# Redesigning a nanobody against a RelE/ParE toxin

Our target was a type II toxin-antitoxin system RelE/ParE family toxin from Salinarimonas.

Target sequence: MPARLRIAPAAARDLDKVRLWLRQPGSGRQASLALRNIAAAIADLASAPFRWPESVDHPRRRVRIVRGHTIVYRVEPDDPLLPAEETRVIVLRVFQPRQNRVLG

Starting nanobody, numbered sequentially along its chain: QVQLVESGGGLVQAGGSLRLSCAASGSILIILTAGWYRQAPGKQREVVATSAVNGSTNYADSVKGRFTISRDNDKNTVDLQMNNLKPEDTADYYCRARVLRRAGGDEDYWGQGTQVTVSS

Every structure and binding outcome here came from computation, and none was measured.

## Mutant 1

We began in the binder's CDR3, with D to G at position 106. The aspartate lay against target L5 and hydrogen-bonded to its backbone.

For this replacement, predicted binding was far lower. No reliable pose emerged. Glycine probably gave up a useful side-chain anchor and loosened the loop.

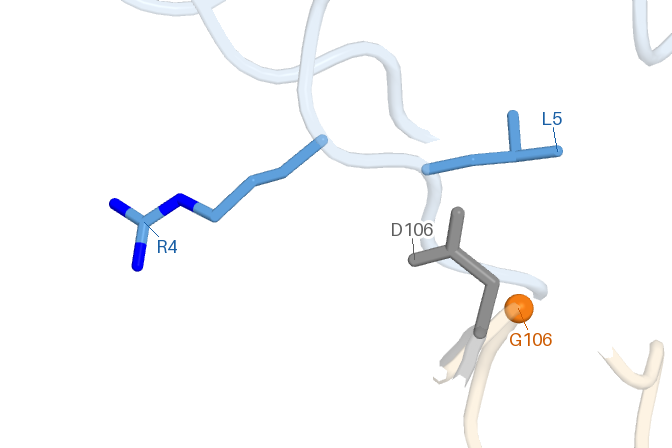
D to G at position 106 near target R4 and L5, with the old side chain gray, the new orange and target residues blue. Throughout, dashed lines are the polar contacts of just the one model drawn; a bond that most other predictions lack is treated as absent in the text.

## Mutant 2

Next came L to Y at position 29 and N to T at position 54. In CDR1, L29 touched target I7, A12 and L15, its backbone hydrogen-bonding to R19. In CDR2, N54 grazed target R36 and A40.

Relative to the starting design, the pair was predicted to be highly detrimental. The binder could not be placed confidently. Tyrosine may have fitted the leucine's site poorly, though either replacement could have been responsible.

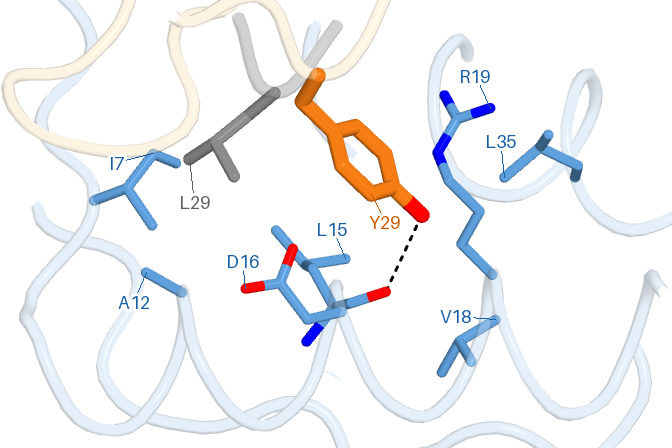
L to Y at position 29, near target I7, A12, L15 and R19.

## Mutant 3

Back in CDR3, R to D at position 101 replaced a residue that only brushed target I7.

In the modelled complex, this was an affinity-reducing change, with no dependable pose. So faint a contact hardly explained it; perhaps the charge reversal disturbed the loop.

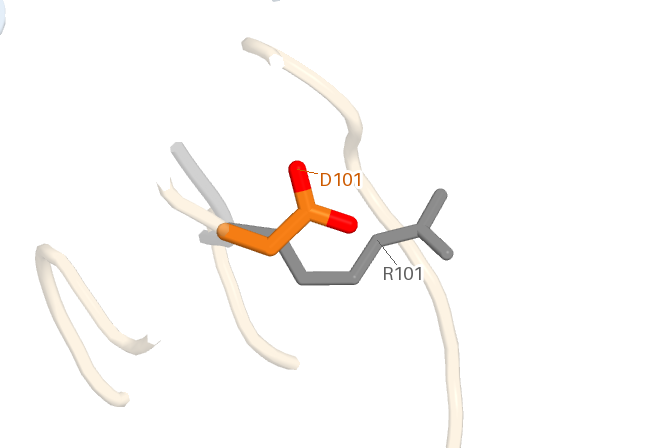
R to D at position 101, with no target residue near enough to draw.

## Mutant 4

Here we had L to F at position 32 and A to M at position 103. L32, in CDR1, rested on target L5, while A103, in CDR3, had no lasting contact.

Swapping these in left a stronger predicted binder, which became the current lead. F32 reached target I42 and A43 as well as L5, and M103 found no steady partner. Broader hydrophobic packing was a plausible reason, but neither replacement was tested alone.

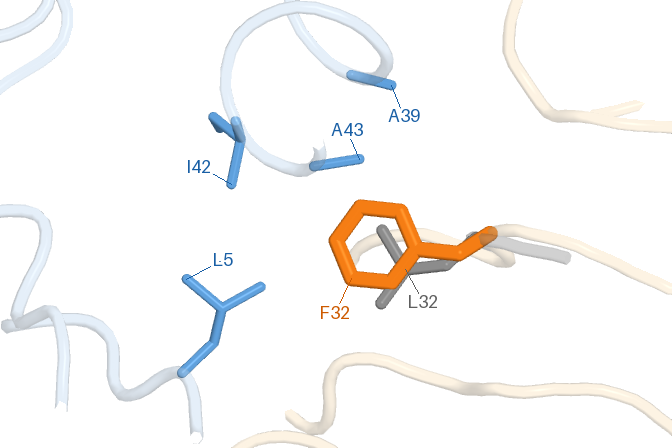
L to F at position 32, near target L5, A39, I42 and A43.

## Mutant 5

On that lead came L to F at position 29 and F to Y at position 32. L29 contacted target I7, A12 and R19, and F32 covered target L5, I42 and A43.

Introducing both gave a steep decline in predicted binding, and the pose became uncertain. A ring at 29 may have fitted badly, or the hydroxyl at 32 may have lacked a partner in that nonpolar patch.

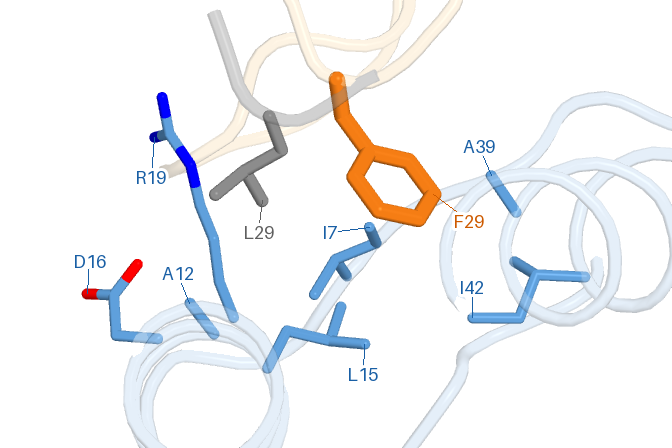
L to F at position 29, near target I7, A12, L15 and R19.

## Mutant 6

This mutant combined F to D at position 32 with G to D at position 105. F32 sat against target L5, I42 and A43; G105, in CDR3, skimmed target L5 and R6.

For this pair, computed binding was lower. The binder shifted, and D105 formed a salt bridge with target R6, but D32 scarcely reached target A43. The bridge apparently could not offset putting a charge where hydrophobic packing had been.

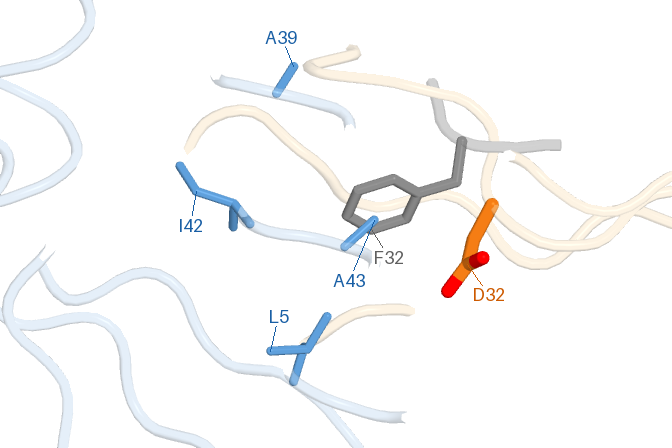
F to D at position 32, near target L5, I42 and A43.

## Mutant 7

Then came L to S at position 29 and G to R at position 105. L29 met target I7, A12 and R19, whereas G105 lightly touched target L5 and R6.

Against the current lead, these were expected to be severely detrimental. No convincing pose remained. Small, polar serine probably lost packing, and arginine may have been repelled by target R6.

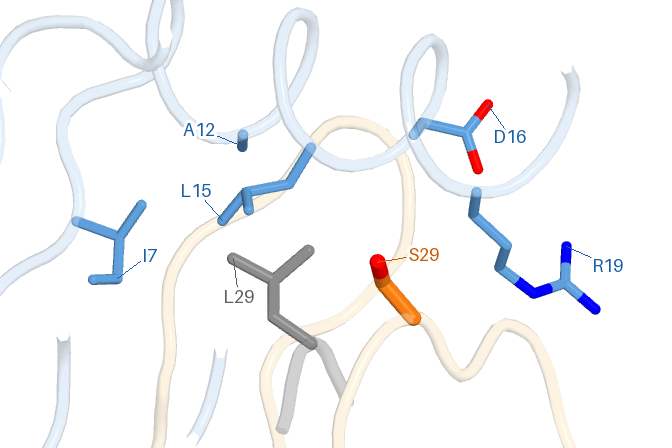
L to S at position 29, near target I7, A12 and R19.

## Mutant 8

A single replacement followed, L to W at position 29, removing the leucine that lay on target I7 and A12.

For the bound nanobody, this was predicted to reduce affinity. W29 touched target L15, R19, L35 and A39 and hydrogen-bonded to the L15 backbone, but binder D106 lost its backbone-to-backbone bond with target L5. The large ring seemed to gain contacts at the expense of CDR3's grip.

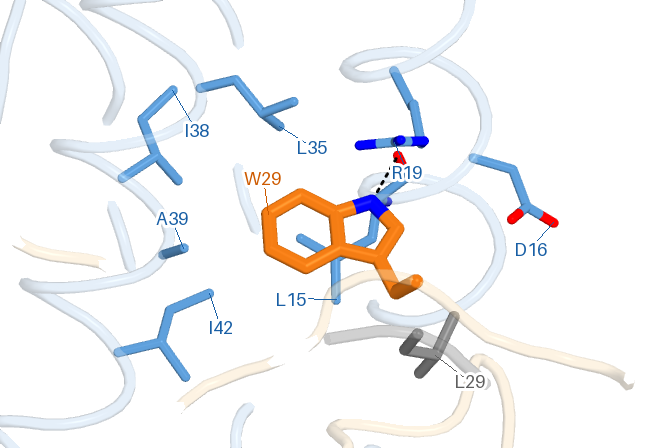
L to W at position 29, near target L15, R19, L35 and A39.

## Mutant 9

Now we had F to L at position 32 and R to N at position 102. F32 touched target L5, I42 and A43. R102, in CDR3, leaned on target A12 and formed a salt bridge with D16.

The swap left a stronger predicted binder, so the current lead now carried N102 and M103, with L32 restored. In a shifted pose, N102 hydrogen-bonded to target R19, L32 touched target L5 and A43, and binder framework residue D74 paired with target R36. Binder L29 traded target A12 and R19 for L15 and A39. A neutral amide may have suited the neighborhood of R19 better than another positive charge, though the two replacements shared the credit.

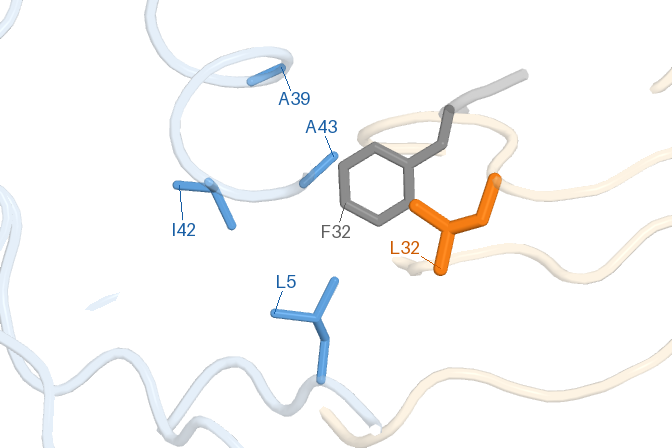
F to L at position 32, near target L5, I42 and A43.

## Mutant 10

Next were N to R at position 102 and M to S at position 103. N102 bonded to target R19, and M103 by now rested on target P9 and A12.

For these replacements, modelled binding was much lower. The pose moved, and R102 regained target D16 but sat near the like-charged R19, while S103 held no steady contact. Repulsion and lost packing probably both contributed.

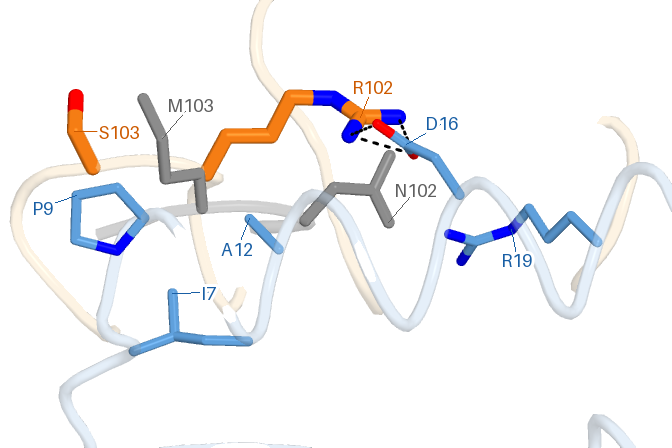
N to R at position 102 and M to S at position 103, near target P9, A12, D16 and R19.

## Mutant 11

Staying in CDR3, we saw L to Y at position 100 and N to T at position 102. L100 nestled against target L5 and I7, and N102 bonded to target R19.

Relative to the current lead, this was predicted to be very detrimental. With no trustworthy pose, we could only suspect crowding by tyrosine or loss of the asparagine's hydrogen bond.

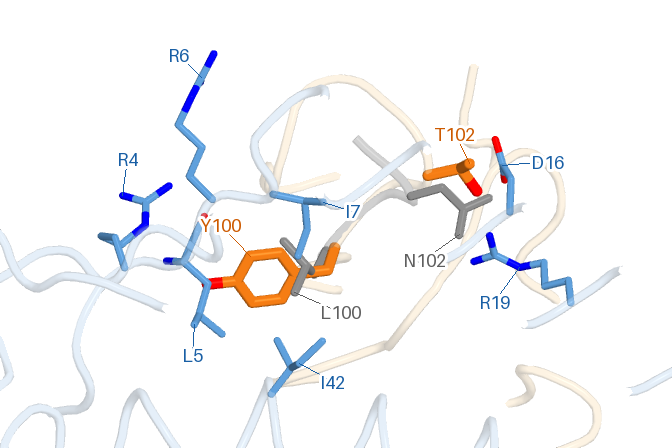
L to Y at position 100 and N to T at position 102, overlaid on the earlier pose near target L5, I7 and R19.

## Mutant 12

In CDR1 came I to N at position 30 and L to A at position 32. I30 touched target A39 and A43, and L32 touched target L5 and A43.

In the computed complex, this was a sharply affinity-reducing change. The binder found no clear placement, plausibly because two neighboring hydrophobic contacts were weakened at once.

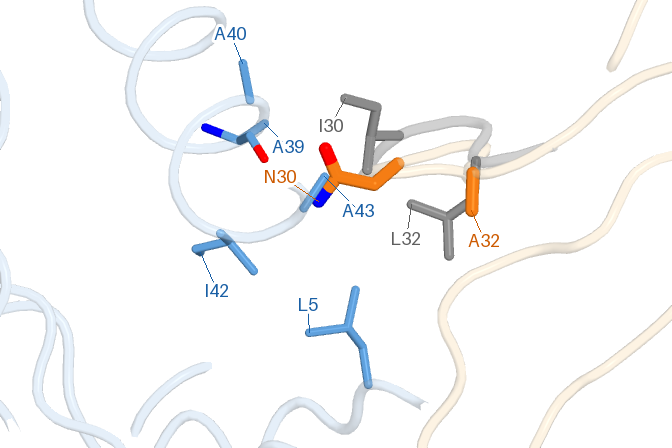
I to N at position 30 and L to A at position 32, overlaid on the earlier pose near target L5, A39 and A43.

## Mutant 13

This one joined L to A at position 29 with G to A at position 104. L29 contacted target I7, L15 and A39, while G104, in CDR3, bonded backbone to backbone with target I7.

Swapping in both alanines left a far weaker predicted binder. In the altered pose, A29 packed against only target I7, with a backbone bond to R19, and A104 lacked the glycine's hydrogen bond. Alanine may have been too small at 29 and too restrictive at 104.

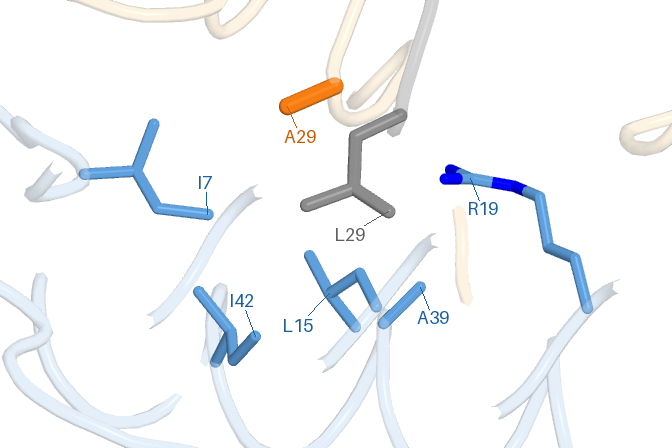
L to A at position 29, near target I7, L15 and A39.

## Mutant 14

Over in CDR2, V to Y at position 53 replaced a valine that rested on target A43.

Introducing it gave an improvement in predicted binding, and Y53 joined the current lead. It spread across target A40, A43 and D44, hydrogen-bonding to both the backbone and side chain of D44. Tyrosine likely suited this helix because the small alanines left room for a ring, with polar partners just beyond.

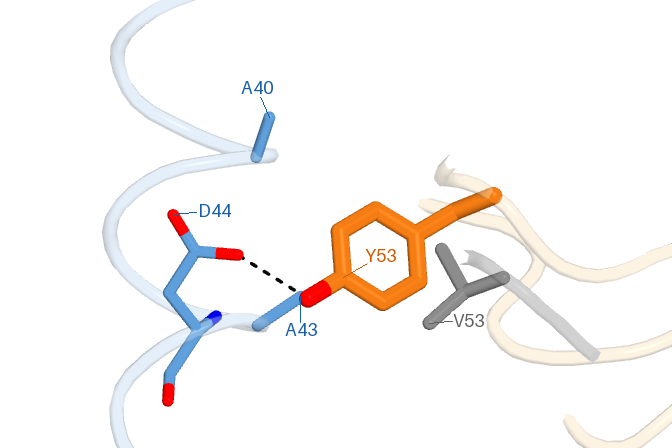
V to Y at position 53, near target A40, A43 and D44.

## Mutant 15

Then we had D to P at position 106. The aspartate made a salt bridge with target R4 and hydrogen bonds with R4 and L5, including a backbone pairing with L5.

For proline, expected binding was far lower, and no reliable pose appeared. Lacking both the charge and a backbone NH, it probably could not hold this target strand.

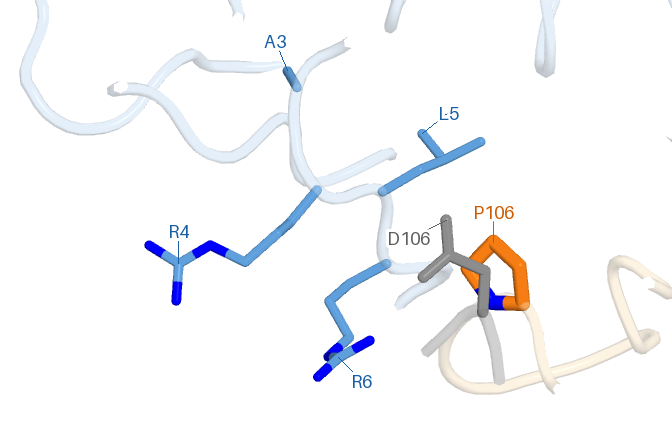
D to P at position 106, near target A3, R4, L5 and R6.

## Mutant 16

Here Y to V at position 53 accompanied R to S at position 101. Y53 engaged target A40, A43 and D44; R101 just grazed target I7.

Compared with the current lead, the pair was predicted to be strongly detrimental, leaving the pose unresolved. Losing tyrosine presumably hurt, but valine had supported a pose before, hinting again that R101 mattered beyond its contacts.

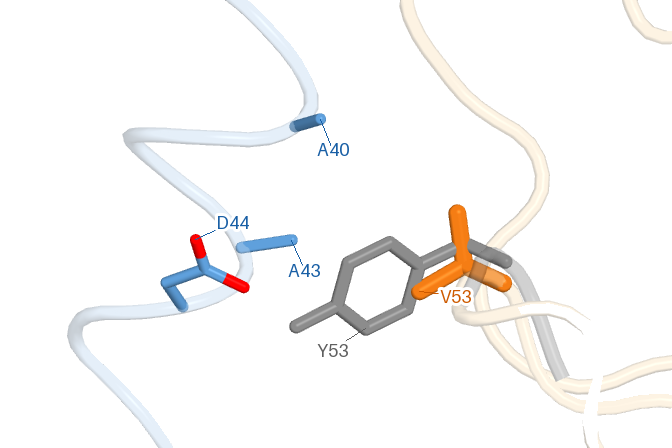
Y to V at position 53, overlaid on the earlier pose near target A40, A43 and D44.

## Mutant 17

Next came I to T at position 30 and N to T at position 102. I30 lay against target A39, and N102 bonded to target R19.

For the complex, this was a large predicted reduction in affinity. Both threonines kept those partners, but T102 made no hydrogen bond, and binder L29 lost target I7 and L15. Those losses may have outweighed packing gained elsewhere.

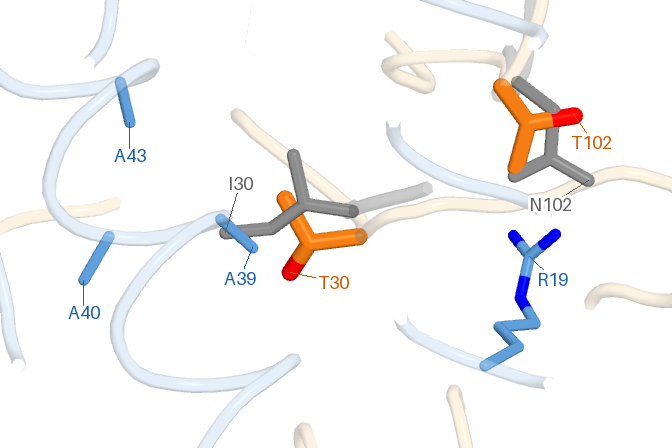
I to T at position 30 and N to T at position 102, near target R19 and A39.

## Mutant 18

M to F at position 103 replaced the methionine lying over target P9 and A12.

Swapping it in left an about equally good predicted binder, and the current lead kept methionine. F103 held both contacts and added target A8, suggesting that either large hydrophobic side chain could serve.

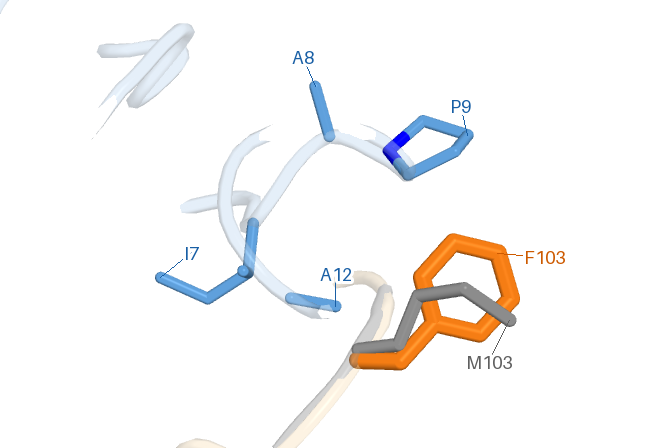
M to F at position 103, near target A8, P9 and A12.

## Mutant 19

We then had L to Y at position 32 and G to L at position 105. L32 contacted target L5 and A43, and G105 brushed target L5 and R6.

Introducing them gave a large decline in computed binding, with no credible pose. Tyrosine's hydroxyl may have been unwelcome in the nonpolar patch, or the loop may have needed glycine's flexibility.

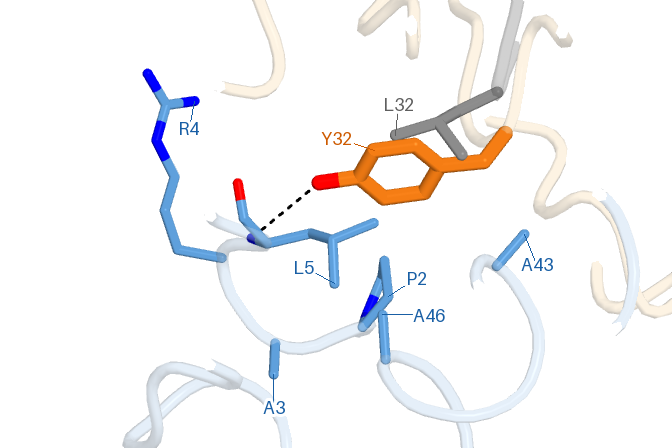
L to Y at position 32, near target L5, A43 and A46.

## What this target wanted

The best design was mutant 14, predicted to bind far better than the start, with a confidently modelled interface. It carried V to Y at position 53, R to N at position 102 and A to M at position 103.

Final sequence: QVQLVESGGGLVQAGGSLRLSCAASGSILIILTAGWYRQAPGKQREVVATSAYNGSTNYADSVKGRFTISRDNDKNTVDLQMNNLKPEDTADYYCRARVLRNMGGDEDYWGQGTQVTVSS

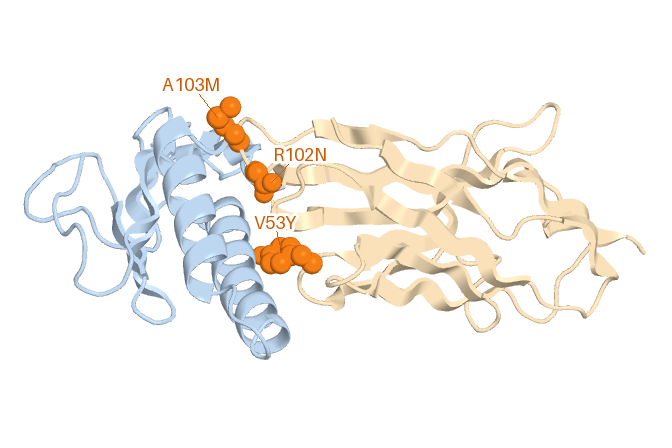
The final complex, with the target pale blue, the binder pale orange and side chains differing from the start as orange spheres.

So what did the predictions favor? First, medium-sized hydrophobic side chains at binder positions 29, 30, 32 and 100, together covering target L5, I7, L15, A39 and A43, although phenylalanine also served at 32. Second, a CDR3 hydrogen-bonded along the target's strand, with G104 meeting target I7 and D106 holding target R4 and L5. Around that core, they favored Y53 against target A40, A43 and D44, neutral N102 beside target R19, and methionine or phenylalanine at 103 over target P9 and A12. Framework D74 added a salt bridge to target R36, but was never varied.

The predictions disfavored tryptophan at binder position 29, aspartate at 101, and glycine or proline at 106. More tentatively, since these came in pairs, they argued against other rings or small residues at 29, polar residues at 30 and 32, and replacing the glycines at 104 and 105. Extra contacts alone did not ensure better predicted binding, especially when an existing anchor was lost.